# Shaping a minibinder against the ATP synthase epsilon chain

Our target is the epsilon chain of ATP synthase from Chromatiales, a small subunit of the enzyme's central stalk. The site spans several strands, their neighboring loops and a helical stretch, mixing hydrophobic patches with acidic side chains.

Here is the target sequence: MAMTTRVDIVSMEKPIFTGKATFVTIPTEAGEMGVTARHTQTLSVLRPGEVRVHQDDGSIVRYFVGFGVVEVQPHVVSIIADWALTEEDAKDLDPNELEARMGEEEDYVQEYEQRGQLDFTSAEMIMVEAEERLKWIKSMRAQKGRH

And here is our starting binder, 71 residues forming two helices: GYTMEQLEFILETNQRYVRLLNQLMAEARRQMEESPERRAELEEKLRHLQVYKRLLERLIRKARREMAALQ

Computed backbone of the complex, before any changes:
């Protein structure tokens, strides 16, 4: 049997996934990180994107994560993000409605930034996450539509 | 609303997260000393981490208020 590591994916308010993996790919500020069992200890910043969990049965489960952190220890990978989406979430979300909501988020961000109530860095983080989220959902739905 | 168990999870998780963010910020500051040419990049990283830390601190305060209301 391949060696495994425990993977915990949590959002700010609830657990999303706990299980074993032979390999995990994680979107970080330094690029995509690949983690196996007995990986060296590492602490990194998440960039909005896809986490892929390779389970010991050969299946791959995909998640979207926003900004956050990943802590790697020899037998545990902890992924803590401001929010996360599962493949099931992507099936239930309408890209057209999400694109409209992103326009509302852009309007909100612009209004608050213009009034000095939201700094540029916060506005940038909100919009980057929204854009990557939409891209991921569209990608997951396109994969579902193919045989 | 959240149960006491859910509020305890939120509090513990986000407090751990603040500790990890503090470590990342300290590391970024050390990297600026070692690599002055990366200063602009690392200052931007620090700003992002500070924004995220502020969000976590608000969630921690909210969780504590809700826990107090249940007691």
């Amino acid at each position: 049997m391949a060696m495994t590591t425990r993977v915990d994916i949590v959002s700010m308010e609830k657990p999303i996934f706990t299980g074993k993996a032979t390999f995990v790919t994680i979107p970080t500020e330094a690029g995509e990180m690949g983690v196996t069992a007995r990986h060296t200890q590492t602490l990194s910043v998440l960039r909005p994107g896809e986490v892929r969990v390779h389970q010991d049965d050969g299946s791959i489960v995909r998640y979207f994560v926003g900004f956050g952190v990943v802590e790697v220890q020899p037998h545990v990978v902890s992924i803590i993000a401001d929010w996360a989406l599962t493949e099931e979430d992507a099936k239930d979300l309408d890209p057209n409605e999400l694109e409209a909501r992103m326009g509302e988020e852009e309007d909100y961000v612009q209004e608050y930034e213009q009034r000095g109530q939201l700094d540029f860095t916060s506005a940038e983080m909100i919009m980057v996450e929204a854009e990557e989220r939409l891209k991921w959902i569209k990608s997951m739905r396109a994969q579902k539509g193919r045989h | 609303g959240y149960t006491m168990e859910q509020l305890e999870f939120i509090l513990e998780t986000n407090q751990r997260y603040v500790r990890l963010l503090n470590q990342l910020m300290a590391e970024a500051r050390r990297q600026m000393e070692e690599s002055p040419e990366r200063r602009a990049e690392l200052e931007e990283k620090l700003r992002h981490l500070q924004v995220y830390k502020r969000l976590l601190e608000r969630l921690i305060r909210k969780a504590r208020r809700e826990m107090a209301a249940l007691q």

All structures and binding effects here are computed, so experiments might tell a different story. Each round modifies the parent sequence, meaning the best design so far, and every change is to the binder.

## Round 1: T13I, N14W, V51M

We begin with T13, which grazes target V10, S11 and I80; N14, which hydrogen-bonds to the backbone of target M12; and V51, which rests on target S122 and M125. For T13I, N14W and V51M together, predicted binding is lower.

The variant has no reliable placement, and we keep the parent. Tryptophan may fit poorly where asparagine meets the backbone, but any of the three could be responsible.

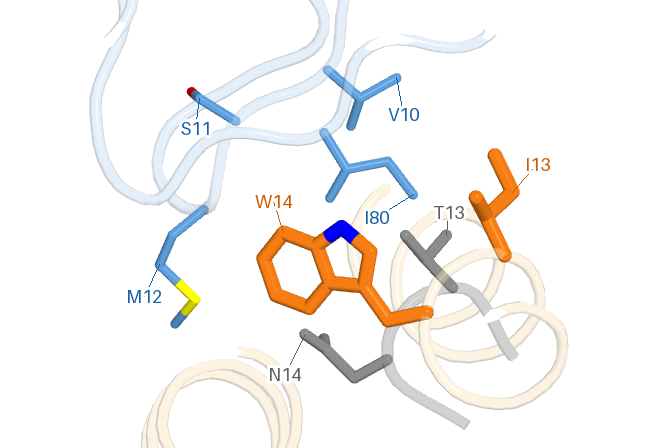
N14W and T13I appear near target V10, S11, M12 and I80, with old side chains gray, new ones orange and target residues blue. The close-ups each come from a single predicted structure, whose polar contacts are dashed; the discussion ignores those that don't recur across predictions.

## Round 2: L20V, L24A

Both leucines lie against target L43, and L20 also reaches target E71. Shortening them with L20V and L24A is predicted to be unfavorable for binding.

The new contacts are uncertain, though the smaller side chains plausibly leave this patch less well covered. The parent stays.

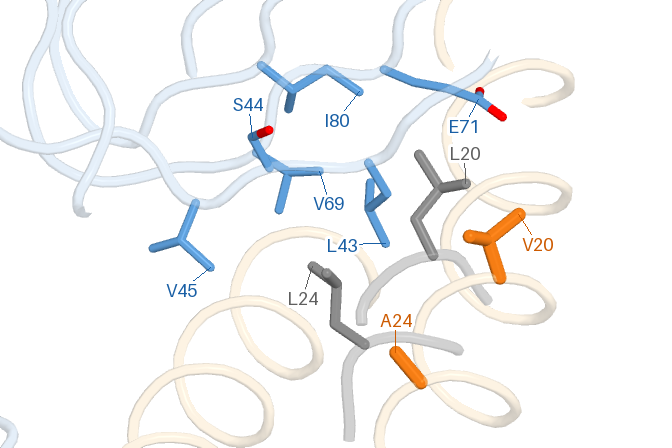
L20V and L24A are shown with target L43, V45, V69 and E71.

## Round 3: F9L, L24I, R47Q

Binder F9 covers target V10, K14 and P15, while L24 meets target L43 and R47 meets target T121. The prediction labels F9L, L24I and R47Q jointly affinity-reducing.

No dependable bound structure emerges, and we drop all three. Losing the broad aromatic ring is one possible cause.

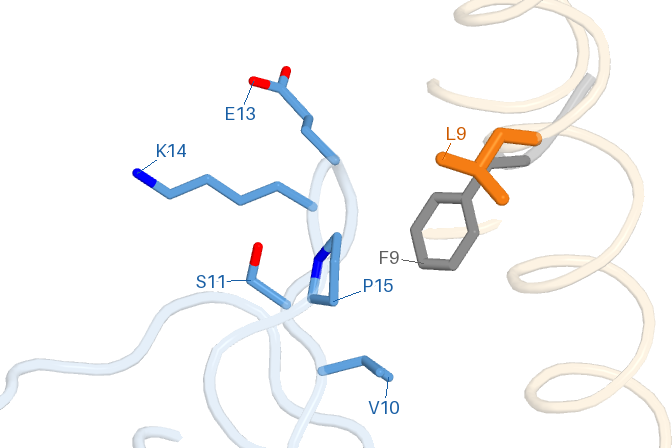
F9L is overlaid on the parent's pose beside target V10, K14 and P15.

## Round 4: R16K, L24E, L56Y

Binder R16 forms a salt bridge with target E71 and a hydrogen bond with target S78. L24 touches target L43, and L56 touches target M12. Now, when it comes to R16K, L24E and L56Y, modelled binding gets worse.

Again the geometry is unresolved, and the parent stands. A charge beside target L43 could be costly, as could losing arginine's hydrogen bonding.

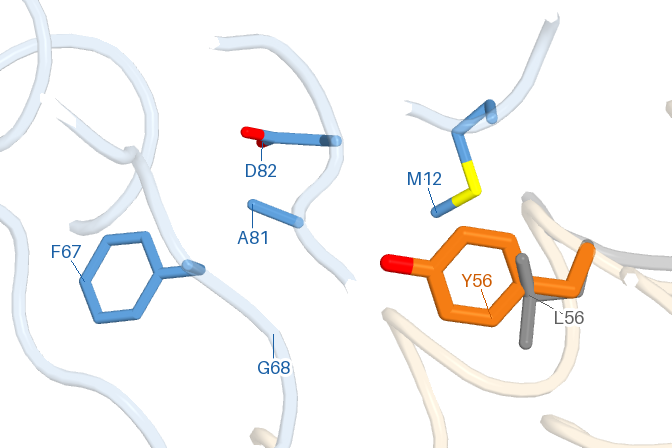
L56Y is superimposed on the parent's pose near target M12, F67 and D82.

## Round 5: L55K

Binder L55 has no consistent partner on the target. The computed affinity of the L55K variant, set against the parent sequence, comes out far ahead.

The lysine lies along target M12 and forms a salt bridge with target D82. It probably suits both neighbors, offering a hydrocarbon stem to one and a positive tip to the other. We carry L55K forward.

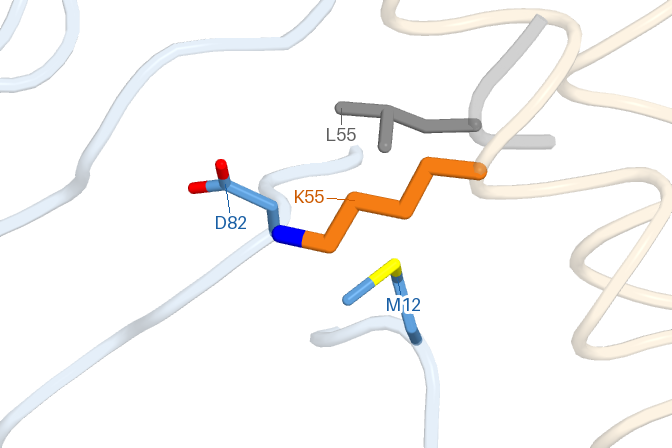
L55K is shown with target M12 and D82.

## Round 6: F9M

In our new parent, F9 spreads across target V10, E13, K14 and P15. For F9M, predicted binding is much lower.

Methionine retains only the contact with target P15, suggesting that a flexible chain cannot cover this surface as a flat ring does. We keep phenylalanine.

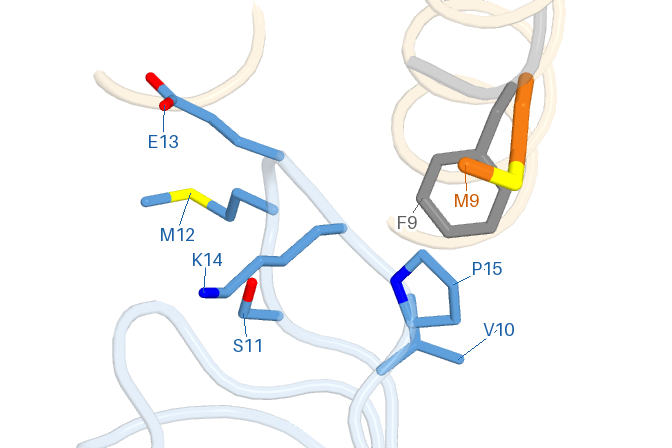
F9M appears beside target V10, E13, K14 and P15.

## Round 7: L59V

Binder L59 leans on target M12. L59V is predicted to be neutral for binding.

Valine only brushes that methionine, so leucine's extra reach seems to matter little. The parent is unchanged.

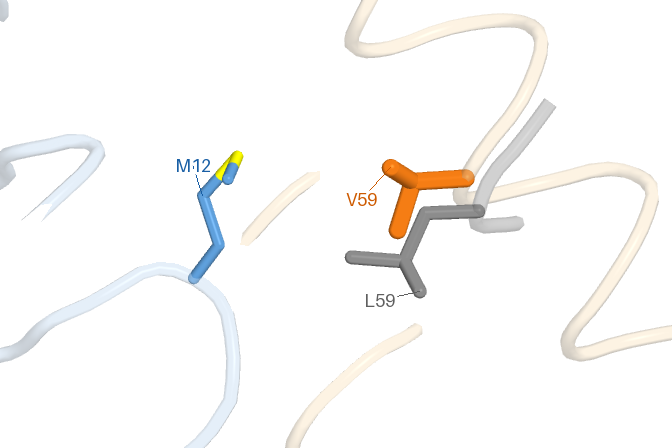
L59V is shown next to target M12.

## Round 8: Y17H, E44K, L59V

Binder Y17 sits against target G68, V69 and I80, E44 lacks a steady partner, and L59 touches target M12. We can annotate Y17H, E44K and L59V together as affinity-enhancing in the model.

H17 contacts target V69, I80 and A81, hydrogen-bonding to the I80 backbone. K44 just reaches target E124, V59 rests on target M12, and binder Y52 gains a hydrogen bond to the backbone of target D82.

Since L59V alone makes little difference, histidine's fit or the charge reversal near an acid may explain the gain, but we cannot separate them. All three enter the parent sequence.

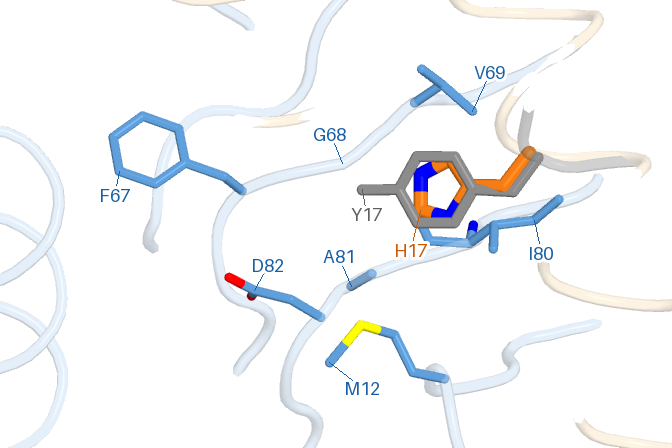
Y17H appears among target G68, V69, I80 and A81.

## Round 9: L56A

Binder L56 also presses against target M12. When we make L56A, expected binding stays about where it was.

Alanine scarcely reaches the methionine. Binder H17 loses its hydrogen bond and its contact with target A81, and binder L49 leaves target V45, while K55 gains packing against target D82. These shifts may offset each other. We retain the parent.

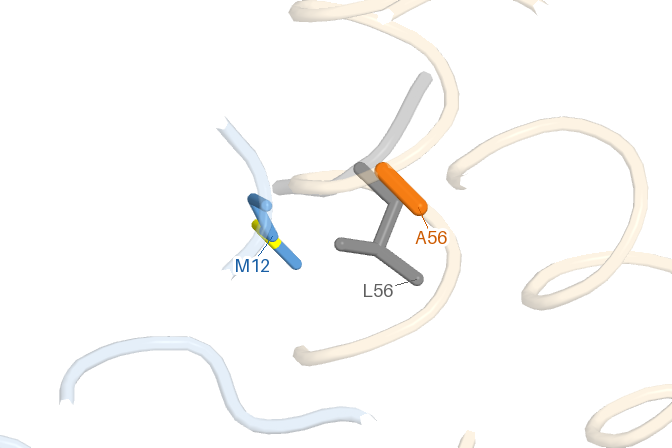
L56A is shown beside target M12.

## Round 10: Y52A, L56A

Binder Y52 lies against target F67, G68 and D82, hydrogen-bonding to the F67 and D82 backbones, while L56 meets target M12. With Y52A and L56A, predicted affinity comes out ahead of the parent's.

A52 makes no lasting contact, A56 skims target M12, and binder H17 and L49 lose the same contacts as in round 9. That comparison points to Y52A as the helpful change, at least alongside L56A, although the contacts do not explain why. We carry both forward.

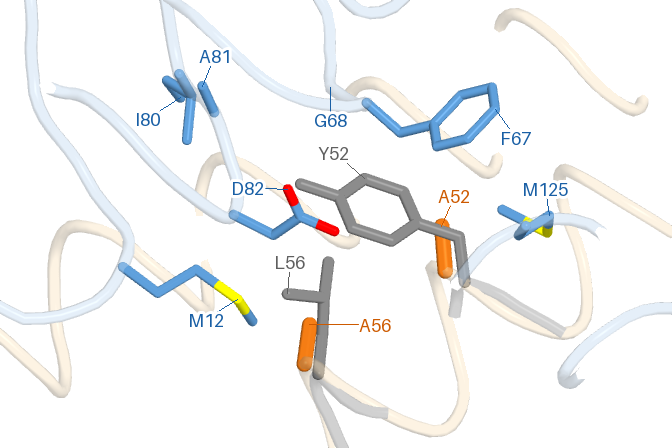
Y52A and L56A appear with target M12, F67, G68 and D82.

## Round 11: L20P

Within the binder's first helix, L20 nestles against target L43, V69 and E71. For L20P, computed binding is far lower.

Proline keeps only target L43, and binder R16 loses its hold on target E71, S78 and I80. Lacking a backbone amide hydrogen, proline likely distorts the helix as well as reducing packing. Leucine stays.

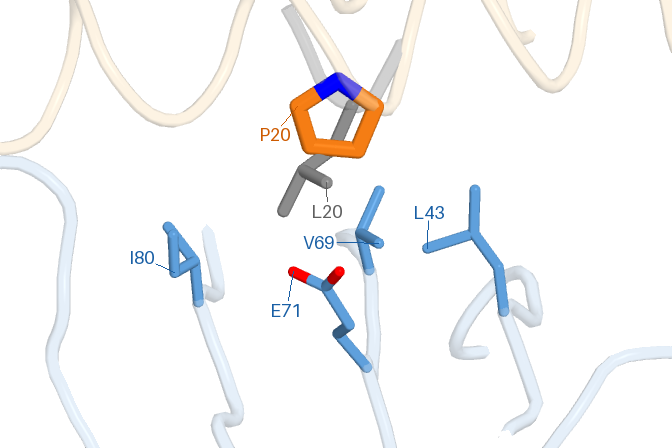
L20P is shown with target L43, V69, E71 and I80.

## Round 12: L20A, K45A, K55H

Binder L20 covers that same patch, K45 pairs with target E29, and K55 touches target M12 while pairing with target D82. The combination of L20A, K45A and K55H is predicted to be strongly unfavorable for binding.

A20 hardly reaches its neighbors, A45 has no steady partner, and H55 keeps only target M12. Weaker packing and the lost salt bridges could each contribute, and we adopt none of these changes.

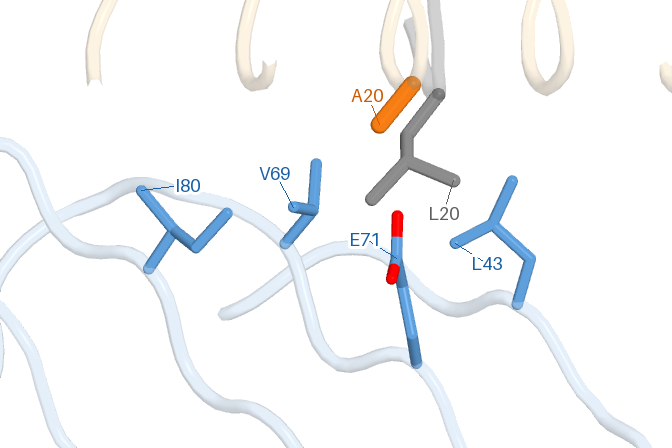
L20A appears opposite target L43, V69, E71 and I80.

## Round 13: I10R

Binder I10 rests against target E13, in a loop. Our predicted annotation for I10R is affinity-neutral.

Arginine keeps that contact and adds a salt bridge, but binder Y2 loses its hydrogen bond to the same glutamate. One interaction may simply replace another, and I10 remains.

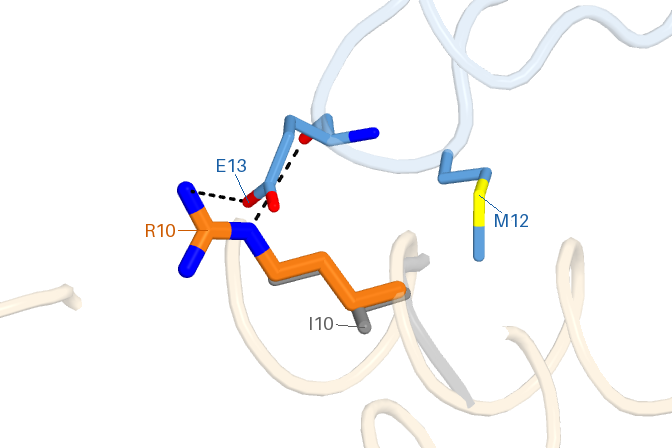
I10R is shown near target M12 and E13.

## Round 14: N14D, K45G, A56V

Binder N14 touches target M12 and hydrogen-bonds to its backbone, K45 pairs with target E29, and A56 grazes target M12. When it comes to N14D, K45G and A56V, predicted binding gets much worse.

We have no trustworthy arrangement to inspect. Aspartate lacks asparagine's side-chain hydrogen-bond donor, while glycine removes a positive charge and may loosen the helix; either could matter. The parent holds.

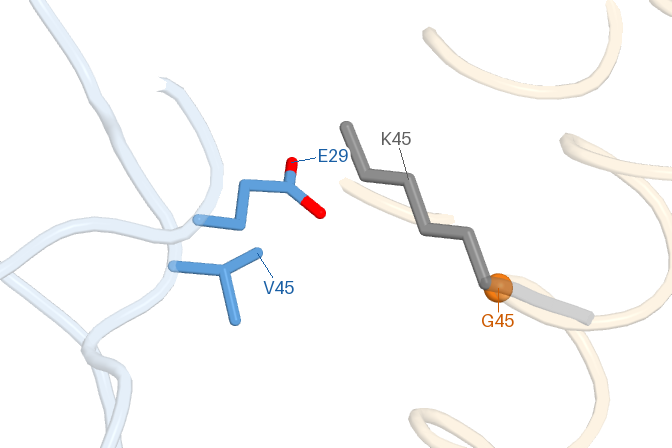
K45G is laid onto the parent's pose beside target E29 and V45.

## Round 15: Y2L

In the binder's opening loop, Y2 hydrogen-bonds to target E13. The modelled affinity of the Y2L variant comes out roughly even with the parent's.

Leucine finds no regular partner, which suggests the hydrogen bond is dispensable. We leave Y2 in place.

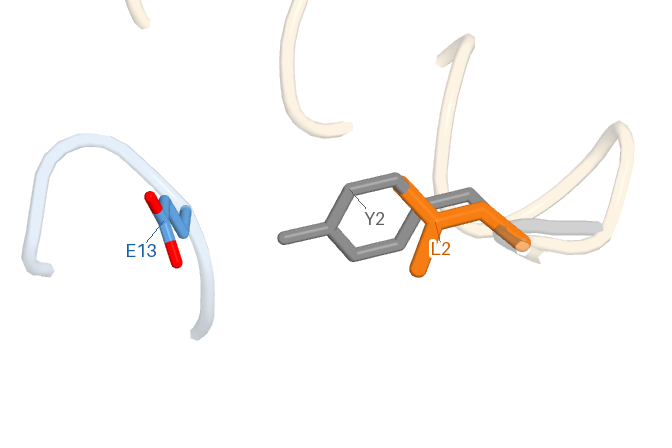
Y2L is shown with target E13.

## Round 16: Y2K

Here the same tyrosine, bonded to target E13, becomes lysine. For Y2K, predicted binding is essentially steady.

Lysine only brushes the glutamate, perhaps because this end of the binder is too mobile to hold a salt bridge. The parent stays.

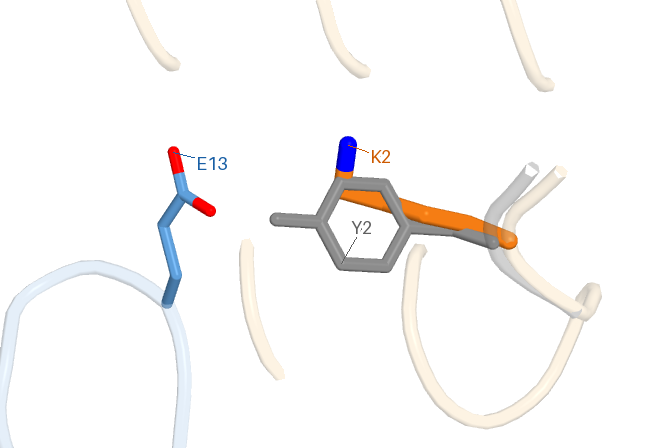
Y2K is shown with target E13.

## What the predictions favor

The best design overall comes from round 10 and carries Y17H, E44K, Y52A, K55 from L55K, L56A and L59V. Its interface is confidently modelled, and its predicted binding is far better than the start's.

Here is its sequence: GYTMEQLEFILETNQRHVRLLNQLMAEARRQMEESPERRAELEKKLRHLQVAKRKAERVIRKARREMAALQ

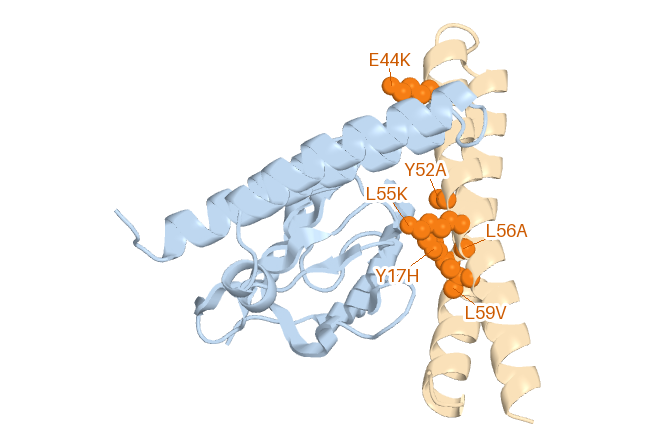
The whole final complex shows the target in pale blue and the binder in pale orange, with side chains that differ from the start as orange spheres.

So what does this target want? On the binder's first helix, the predictions favor an aromatic ring at position 9 and leucine at 20. The favored design also has N14 bonding to the target M12 backbone, R16 pairing with target E71, H17 against target V69 and I80, and L24 on target L43, though these positions are only tested in combinations.

On the second helix, the predictions favor lysines facing acids, most clearly K55 with target D82, and more tentatively K44 with target E124 and K45 with target E29. Binder H48 and V51 cover target T121 and M125. Alanine is preferred to tyrosine at 52, smaller side chains are tolerated at 56 and 59, and positions 2 and 10 allow some freedom.

The predictions argue against methionine at 9, proline at 20, and combinations that strip away hydrophobic packing and salt bridges together.